The target is an acylphosphatase from Gammaproteobacteria.

Target sequence: MKTSVNEKGRVVCCRCYVSGRVQGVFFRATSRREAERLGLTGYAKNLLDGRVEVVACGDAAAVEALREWLHQGPPSAQVTAVVCETLFGEEYRGFSIG

Starting minibinder sequence: SNPIVDEIDIFVEDLLLDIFDRIYKIMLKYNLFPKLAGGNPERGKRIFYRIKRRYKRKFKRFIRRLRRLFNQ

Predicted starting complex, target first:
């Protein structure tokens, strides 16, 4: 059983590495759309090893919701793993892609 | 905000970046970054990044023009 991040009223950040068929399928664009809908800041970028790195900061419940969405991704994606870690001291304006 | 312009902004930017991702991988595979910068691969990568940033900026300028047109 995994303890989720549930700190109310505070900004939390996570970095998630998304594996699978996740590049060239609009994963970054749809991650940005989801993050913006949830009020999150950060970024999504393609890594040279084929993964997508997603960093998201904001309300703990919103970050959790994005983490759940990352396991699904856009319709054309085939996600095989999502590995997340907590970040500290990160601040972003908006949500960008790279 | 305009949903048609938002769709262009979000999805076409991803396509633009995907083009540069693919070019970057080809340049790595064939060791082409030194050729951009007199033999220095790290300087070649910085030149590539500068070019990519310029095109991203041009795209965002185009999006701003579209938003103005659709707000008339």

Nothing here is measured in the lab: the structures and all effects on binding are a model's predictions.

K56R, in binder helix 3, is predicted to impair binding severely compared with the starting design. The lysine hydrogen-bonds to the backbone of target I97. Arginine keeps the charge and could donate a similar bond, but the mutant has no reliable pose to show what goes amiss. The starting design remains the template, the best design so far and the one from which each new mutant is made.

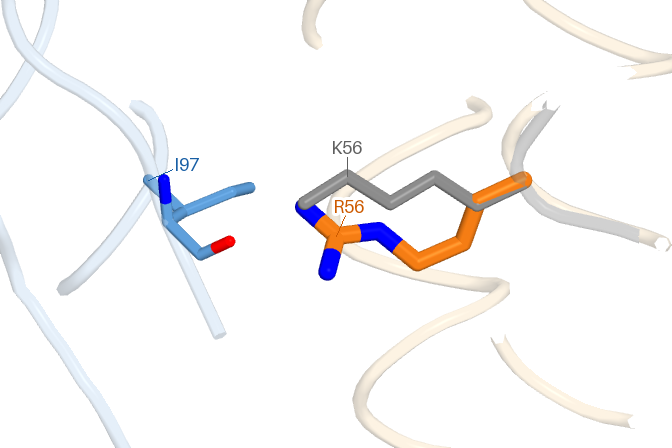
K56R near target I97, with the mutant laid onto the template's pose; the old side chain is gray, the new one orange and the target blue. Only one of the repeated predictions is pictured each time, with dashes for its possible hydrogen bonds; the text counts only contacts that most of the models share.

I10L, in binder helix 1, improves predicted binding. Isoleucine rests against A29 on a target helix, whereas leucine also reaches target R32 and R33. Leucine branches farther from the backbone, which probably lets it lie along the nonpolar stems of these arginines. Farther along the binder helix, L17 now packs against target R28, and binder D18 forms a salt bridge with that same arginine. This mutant becomes the template.

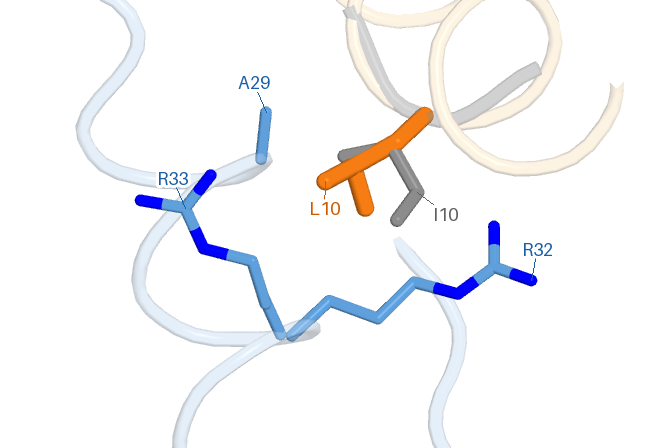
I10L beside target A29, R32 and R33.

Y24Q with K60W gives a large predicted loss. The tyrosine in binder helix 1 lies against target L48, a loop residue that the smaller, polar glutamine only grazes. In helix 3, tryptophan removes a positive charge near target R32 but finds no lasting contact. Binder L17 and D18 also lose hold of target R28. Poorer cover of the target leucine is a plausible cause, though the mutations are not tested separately.

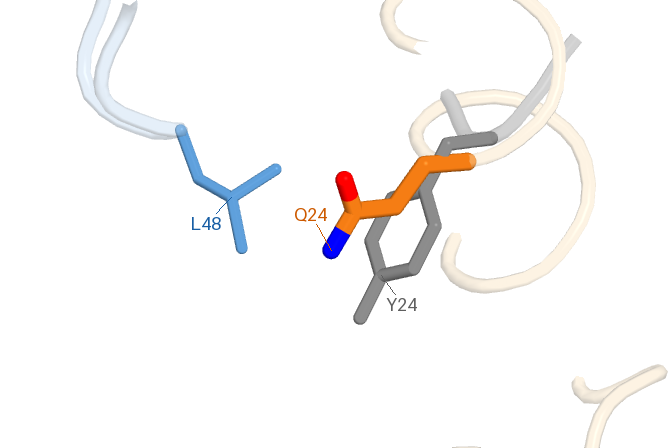
Y24Q beside target L48.

With P34E, in binder helix 2, predicted binding is reduced. Neither proline nor glutamate has a stable contact with the target, yet binder L17 and D18 lose their contacts with target R28. The effect is presumably indirect, perhaps through the binder's shape or charge; local contacts do not explain it.

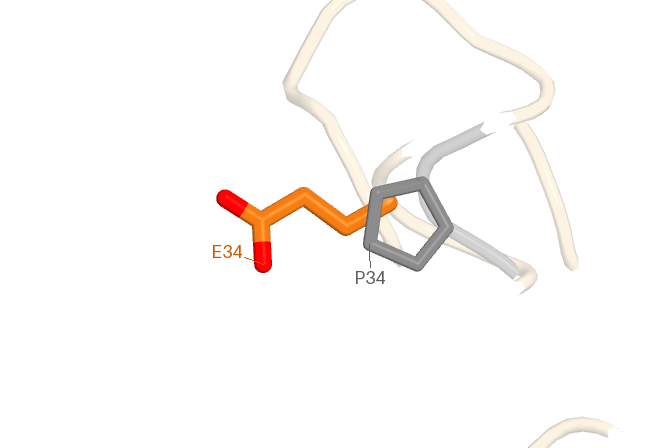
P34E, with no target residue close enough to be drawn.

E13W leaves predicted binding essentially unchanged. The glutamate in binder helix 1 forms a salt bridge with target R32 and touches target I97; tryptophan keeps only the latter contact. The bridge from binder D9 to target R32 also goes, as do the contacts of binder L17 and D18 with target R28. The broad ring against the target isoleucine may offset these losses. The mutation is not carried forward.

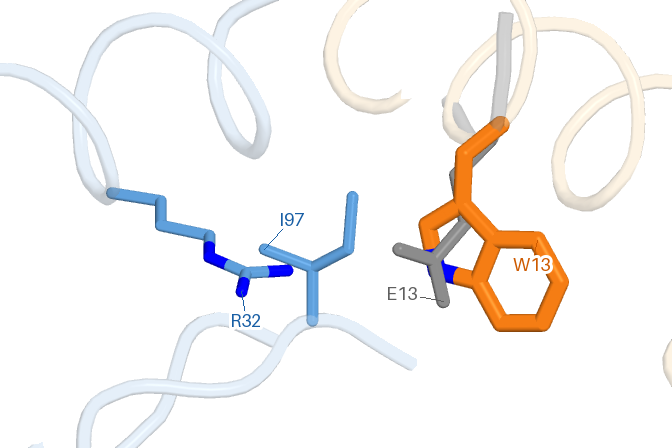
E13W beside target R32 and I97.

F11Y is predicted to impair binding greatly. The phenylalanine in binder helix 1 nestles against target F26, A29 and T30. Tyrosine adds only a hydroxyl, yet the mutant cannot be placed on the target with confidence. This largely nonpolar patch may offer that hydroxyl neither room nor a suitable hydrogen-bond partner.

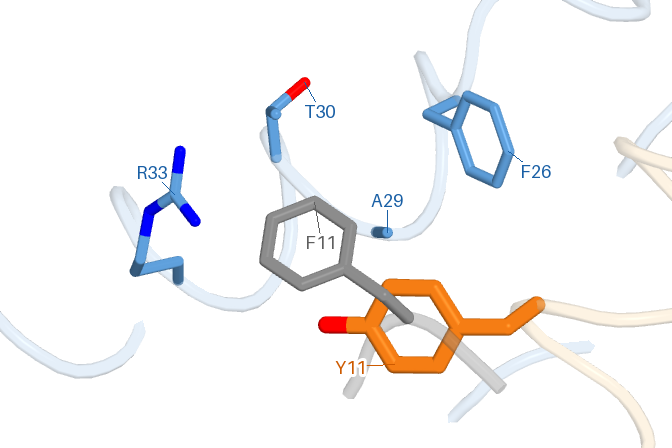
F11Y among target F26, A29, T30 and R33.

L17H sharply reduces predicted binding. In the template, this helix 1 leucine packs against target R28 and the target strand residues I97 and G98. The histidine mutant has no dependable pose. A flat, more polar ring is probably a poor substitute for an aliphatic side chain where the target's helix and strand meet.

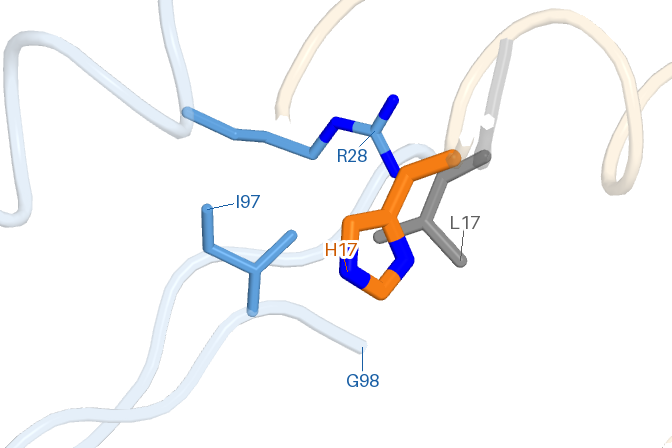
L17H beside target R28, I97 and G98.

Combining L10I and L17I brings a large predicted loss. The template's leucines cover target A29, R32 and R33 from position 10, and target R28, I97 and G98 from position 17; with isoleucines, the binder's placement is uncertain. L10I undoes the earlier gain and so probably contributes. Branching close to the backbone may fit poorly at position 17 too, but L17I is not tested alone.

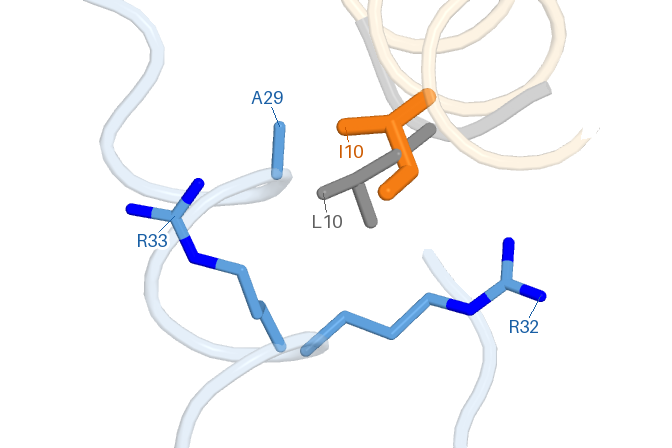
L10I near target A29, R32 and R33, with the mutant laid onto the template's pose.

For E13A, predicted binding is much reduced. Alanine keeps neither the salt bridge to target R32 nor the packing against target I97. Binder L10 also loses target R33, and binder K60 no longer sits near target R32. Since tryptophan gives up the same bridge at little predicted cost, the inference is that position 13 needs enough side chain to reach target I97 more than it needs a charge.

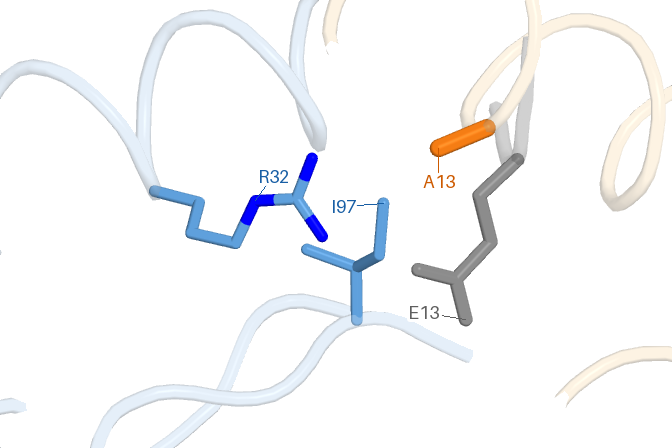
E13A beside target R32 and I97.

F11Y together with K60R is predicted to weaken binding severely. In the template, binder F11 meets target F26, A29 and T30, while binder K60 lies near the likewise positive target R32. No trustworthy pose emerges for the mutant. F11Y alone already produces a large predicted loss, so the result says little about arginine at position 60.

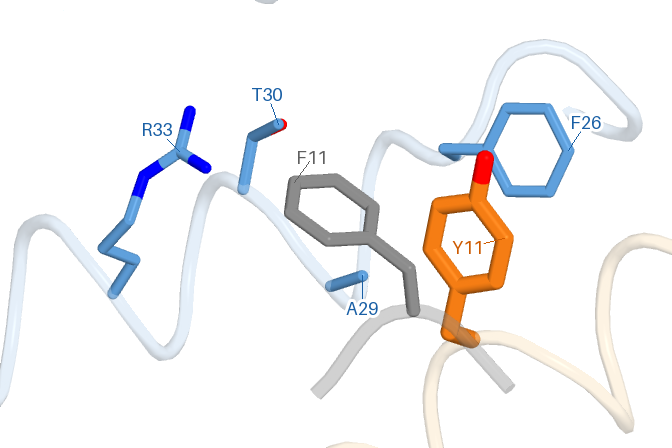
F11Y in the double mutant, with target F26, A29, T30 and R33.

K60V comes out as a predicted loss. Taking the lysine away from target R32 might be expected to relieve repulsion, but valine makes no persistent contact, binder D9 loses its bridge to target R32, and binder L17 comes off target R28. Valine's low helix propensity could play a part, or the lysine may help hold the binder's helices in position. The contacts do not settle which.

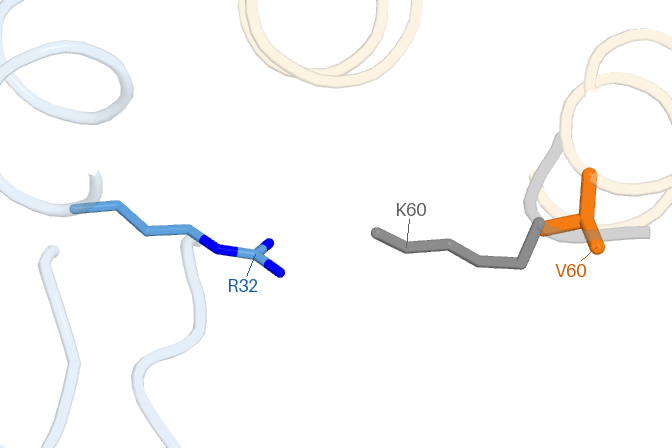
K60V near target R32.

Pairing D18I with K56H greatly reduces predicted binding. The aspartate's salt bridge to target R28 and the lysine's hydrogen bond to the backbone of target I97 both disappear, and the binder takes a different pose. There, binder I18 lies against target G24 and F26, and binder H56 against target L48. These loop contacts apparently do not make up for the original arrangement, though neither mutation can be singled out.

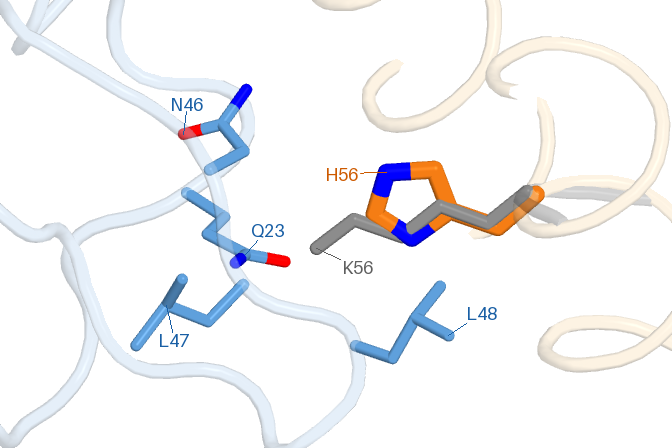
K56H near target Q23, N46, L47 and L48, with the old binder laid onto the new pose.

D18E plus K56R yields a large predicted loss. Both mutations keep the charge while lengthening a side chain that makes a polar contact, to target R28 and the backbone of target I97 respectively. Such bonds are sensitive to distance and angle, so extra length may disturb them. The mutant's pose is too uncertain to confirm this, and D18E is not tested alone.

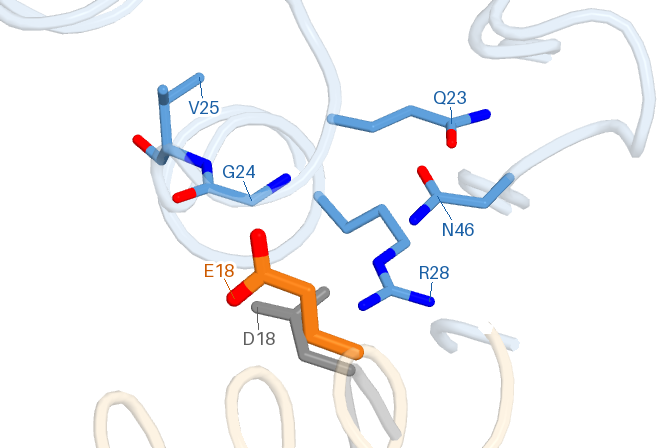
D18E near target Q23, G24, V25, R28 and N46, with the mutant laid onto the template's pose.

D14Y is predicted to impair binding heavily. This helix 1 aspartate tucks against target F26, R28, A29 and I97. It makes a salt bridge and a backbone hydrogen bond with target R28, and also bonds to the backbone of target A29. A small carboxylate suits the exposed backbone amides near the start of a helix. Bulky, neutral tyrosine probably cannot reproduce that network, and the mutant finds no well-defined position.

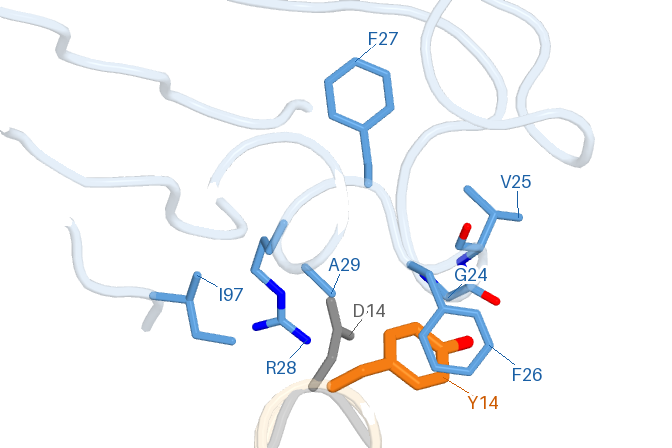
D14Y near target G24, V25, F26, F27, R28, A29 and I97, with the mutant laid onto the template's pose.

With L10E, predicted binding falls steeply. Leucine's neighbors are target A29, R32 and R33, and although glutamate could in principle pair with either arginine, no convincing complex results. This suggests that the position depends on nonpolar packing against the alanine and the arginine stems, where a charge would be costly to bury.

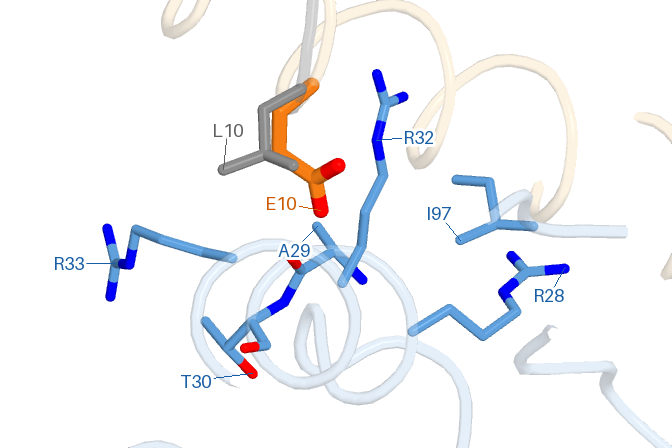
L10E near target R28, A29, T30, R32, R33 and I97, with the mutant laid onto the template's pose.

L17D produces a large predicted loss. Leucine fills the space by target R28, I97 and G98, whereas the aspartate mutant has no settled pose. The nearby arginine is evidently not enough to favor an acid. As with histidine, the likely problem is a polar group in a place that suits a hydrophobic one.

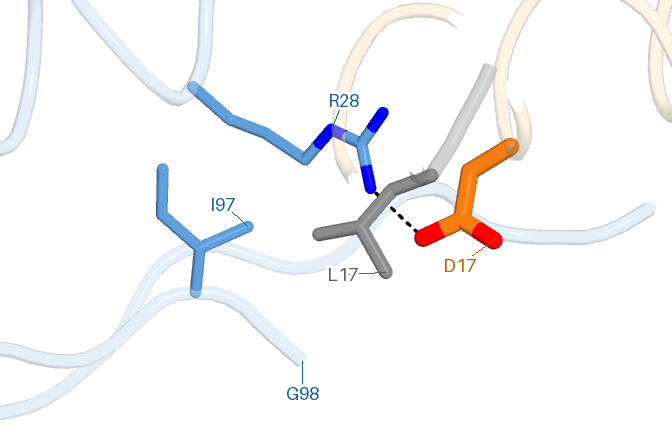
L17D beside target R28, I97 and G98.

L15N strongly reduces predicted binding. The leucine in binder helix 1 leans on target F26, a loop residue also contacted by binder F11 and D14. With asparagine, the binder cannot be positioned reliably. The amide probably covers the aromatic ring poorly, and asparagine is also less favorable in a helix.

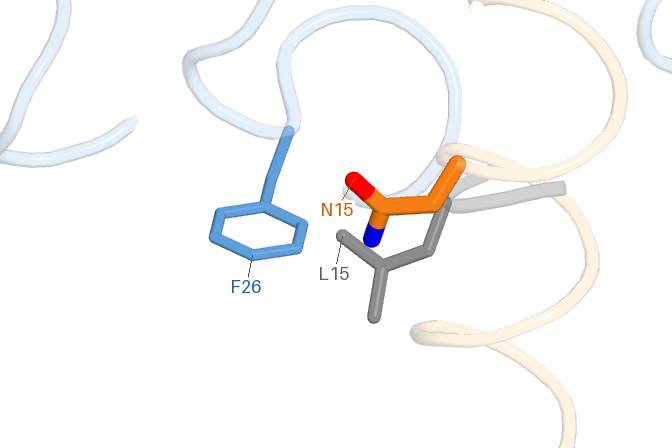
L15N beside target F26.

E13Q with L17Y is predicted to impair binding greatly. Glutamine removes the charge that pairs with target R32, while tyrosine puts a large ring where leucine fits against target R28, I97 and G98. The mutant's contacts cannot be read with confidence. The tolerance of E13W and the losses with other position 17 mutants cast suspicion on L17Y, but it is not isolated here.

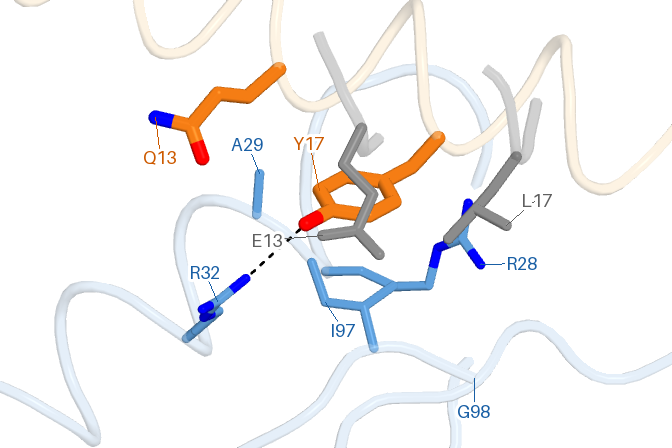
L17Y and E13Q beside target R28, A29, R32, I97 and G98.

V12G with K56R is predicted to improve binding. Position 12, in binder helix 1, has no stable target contact as either valine or glycine, and binder R56 keeps the lysine's hydrogen bond to the backbone of target I97. Binder D9 loses its bridge to target R32, and binder L17 and D18 lose target R28, so the contacts do not explain the gain. K56R gives large predicted losses alone on the starting design and alongside D18E. Glycine might let the helices adjust to the arginine, but V12G is never tested alone, so the credit belongs to the pair. Both mutations are kept.

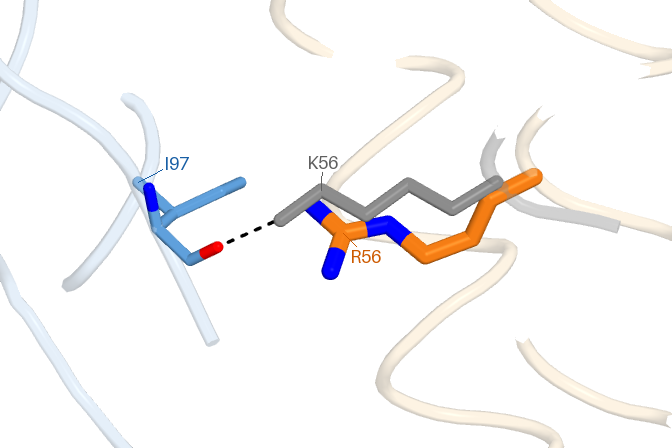
K56R in the double mutant, beside target I97.

The best design overall carries I10L, V12G and K56R. Its predicted binding is greatly improved over the starting design, and its interface is modelled with confidence.

Final sequence: SNPIVDEIDLFGEDLLLDIFDRIYKIMLKYNLFPKLAGGNPERGKRIFYRIKRRYRRKFKRFIRRLRRLFNQ

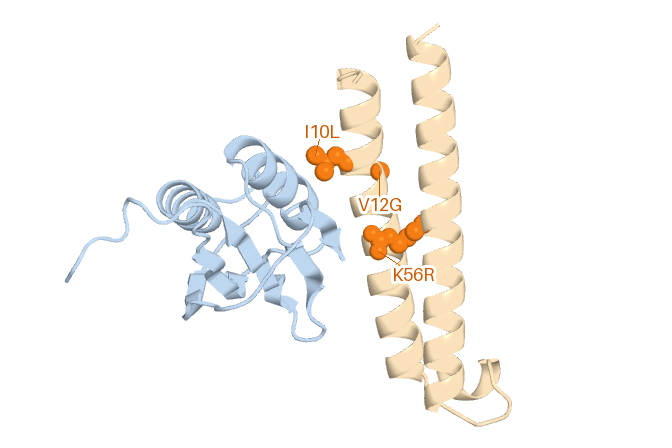
The whole final complex, with the target in pale blue, the binder in pale orange and the side chains changed by I10L, V12G and K56R as orange spheres.

Against this target, the predictions favor a binder helix that surrounds a small acidic anchor with closely fitted hydrophobic side chains. The anchor is binder D14, which engages target R28 and the backbone of target A29. Around it, they favor leucine at binder position 10 against target A29, R32 and R33, phenylalanine at 11 against target F26, A29, T30 and R33, leucine at 15 against target F26, and leucine at 17 against target I97 and G98. Position 13 appears to need enough length to reach target I97, which glutamate and tryptophan both supply.

Farther along, binder D21 pairs with target R28 and hydrogen-bonds to target N46, binder Y24 covers target L48, and binder K25 hydrogen-bonds to target Q23, although no single mutant tests these contacts. From helix 3, lysine or arginine at 56 bonds to the backbone of target I97, with arginine favored only in the design that also has G12. Lysine at 60 is preferred to valine despite the nearby positive charge.

The predictions argue against acids at binder positions 10 and 17, however close the target's arginines are, and against added polarity at 11, 15 or 17. They also disfavor a bulky neutral ring at 14 and a side chain as short as alanine at 13. Even conservative swaps on this face need care, since leucine is favored over isoleucine at 10, and phenylalanine strongly over tyrosine at 11.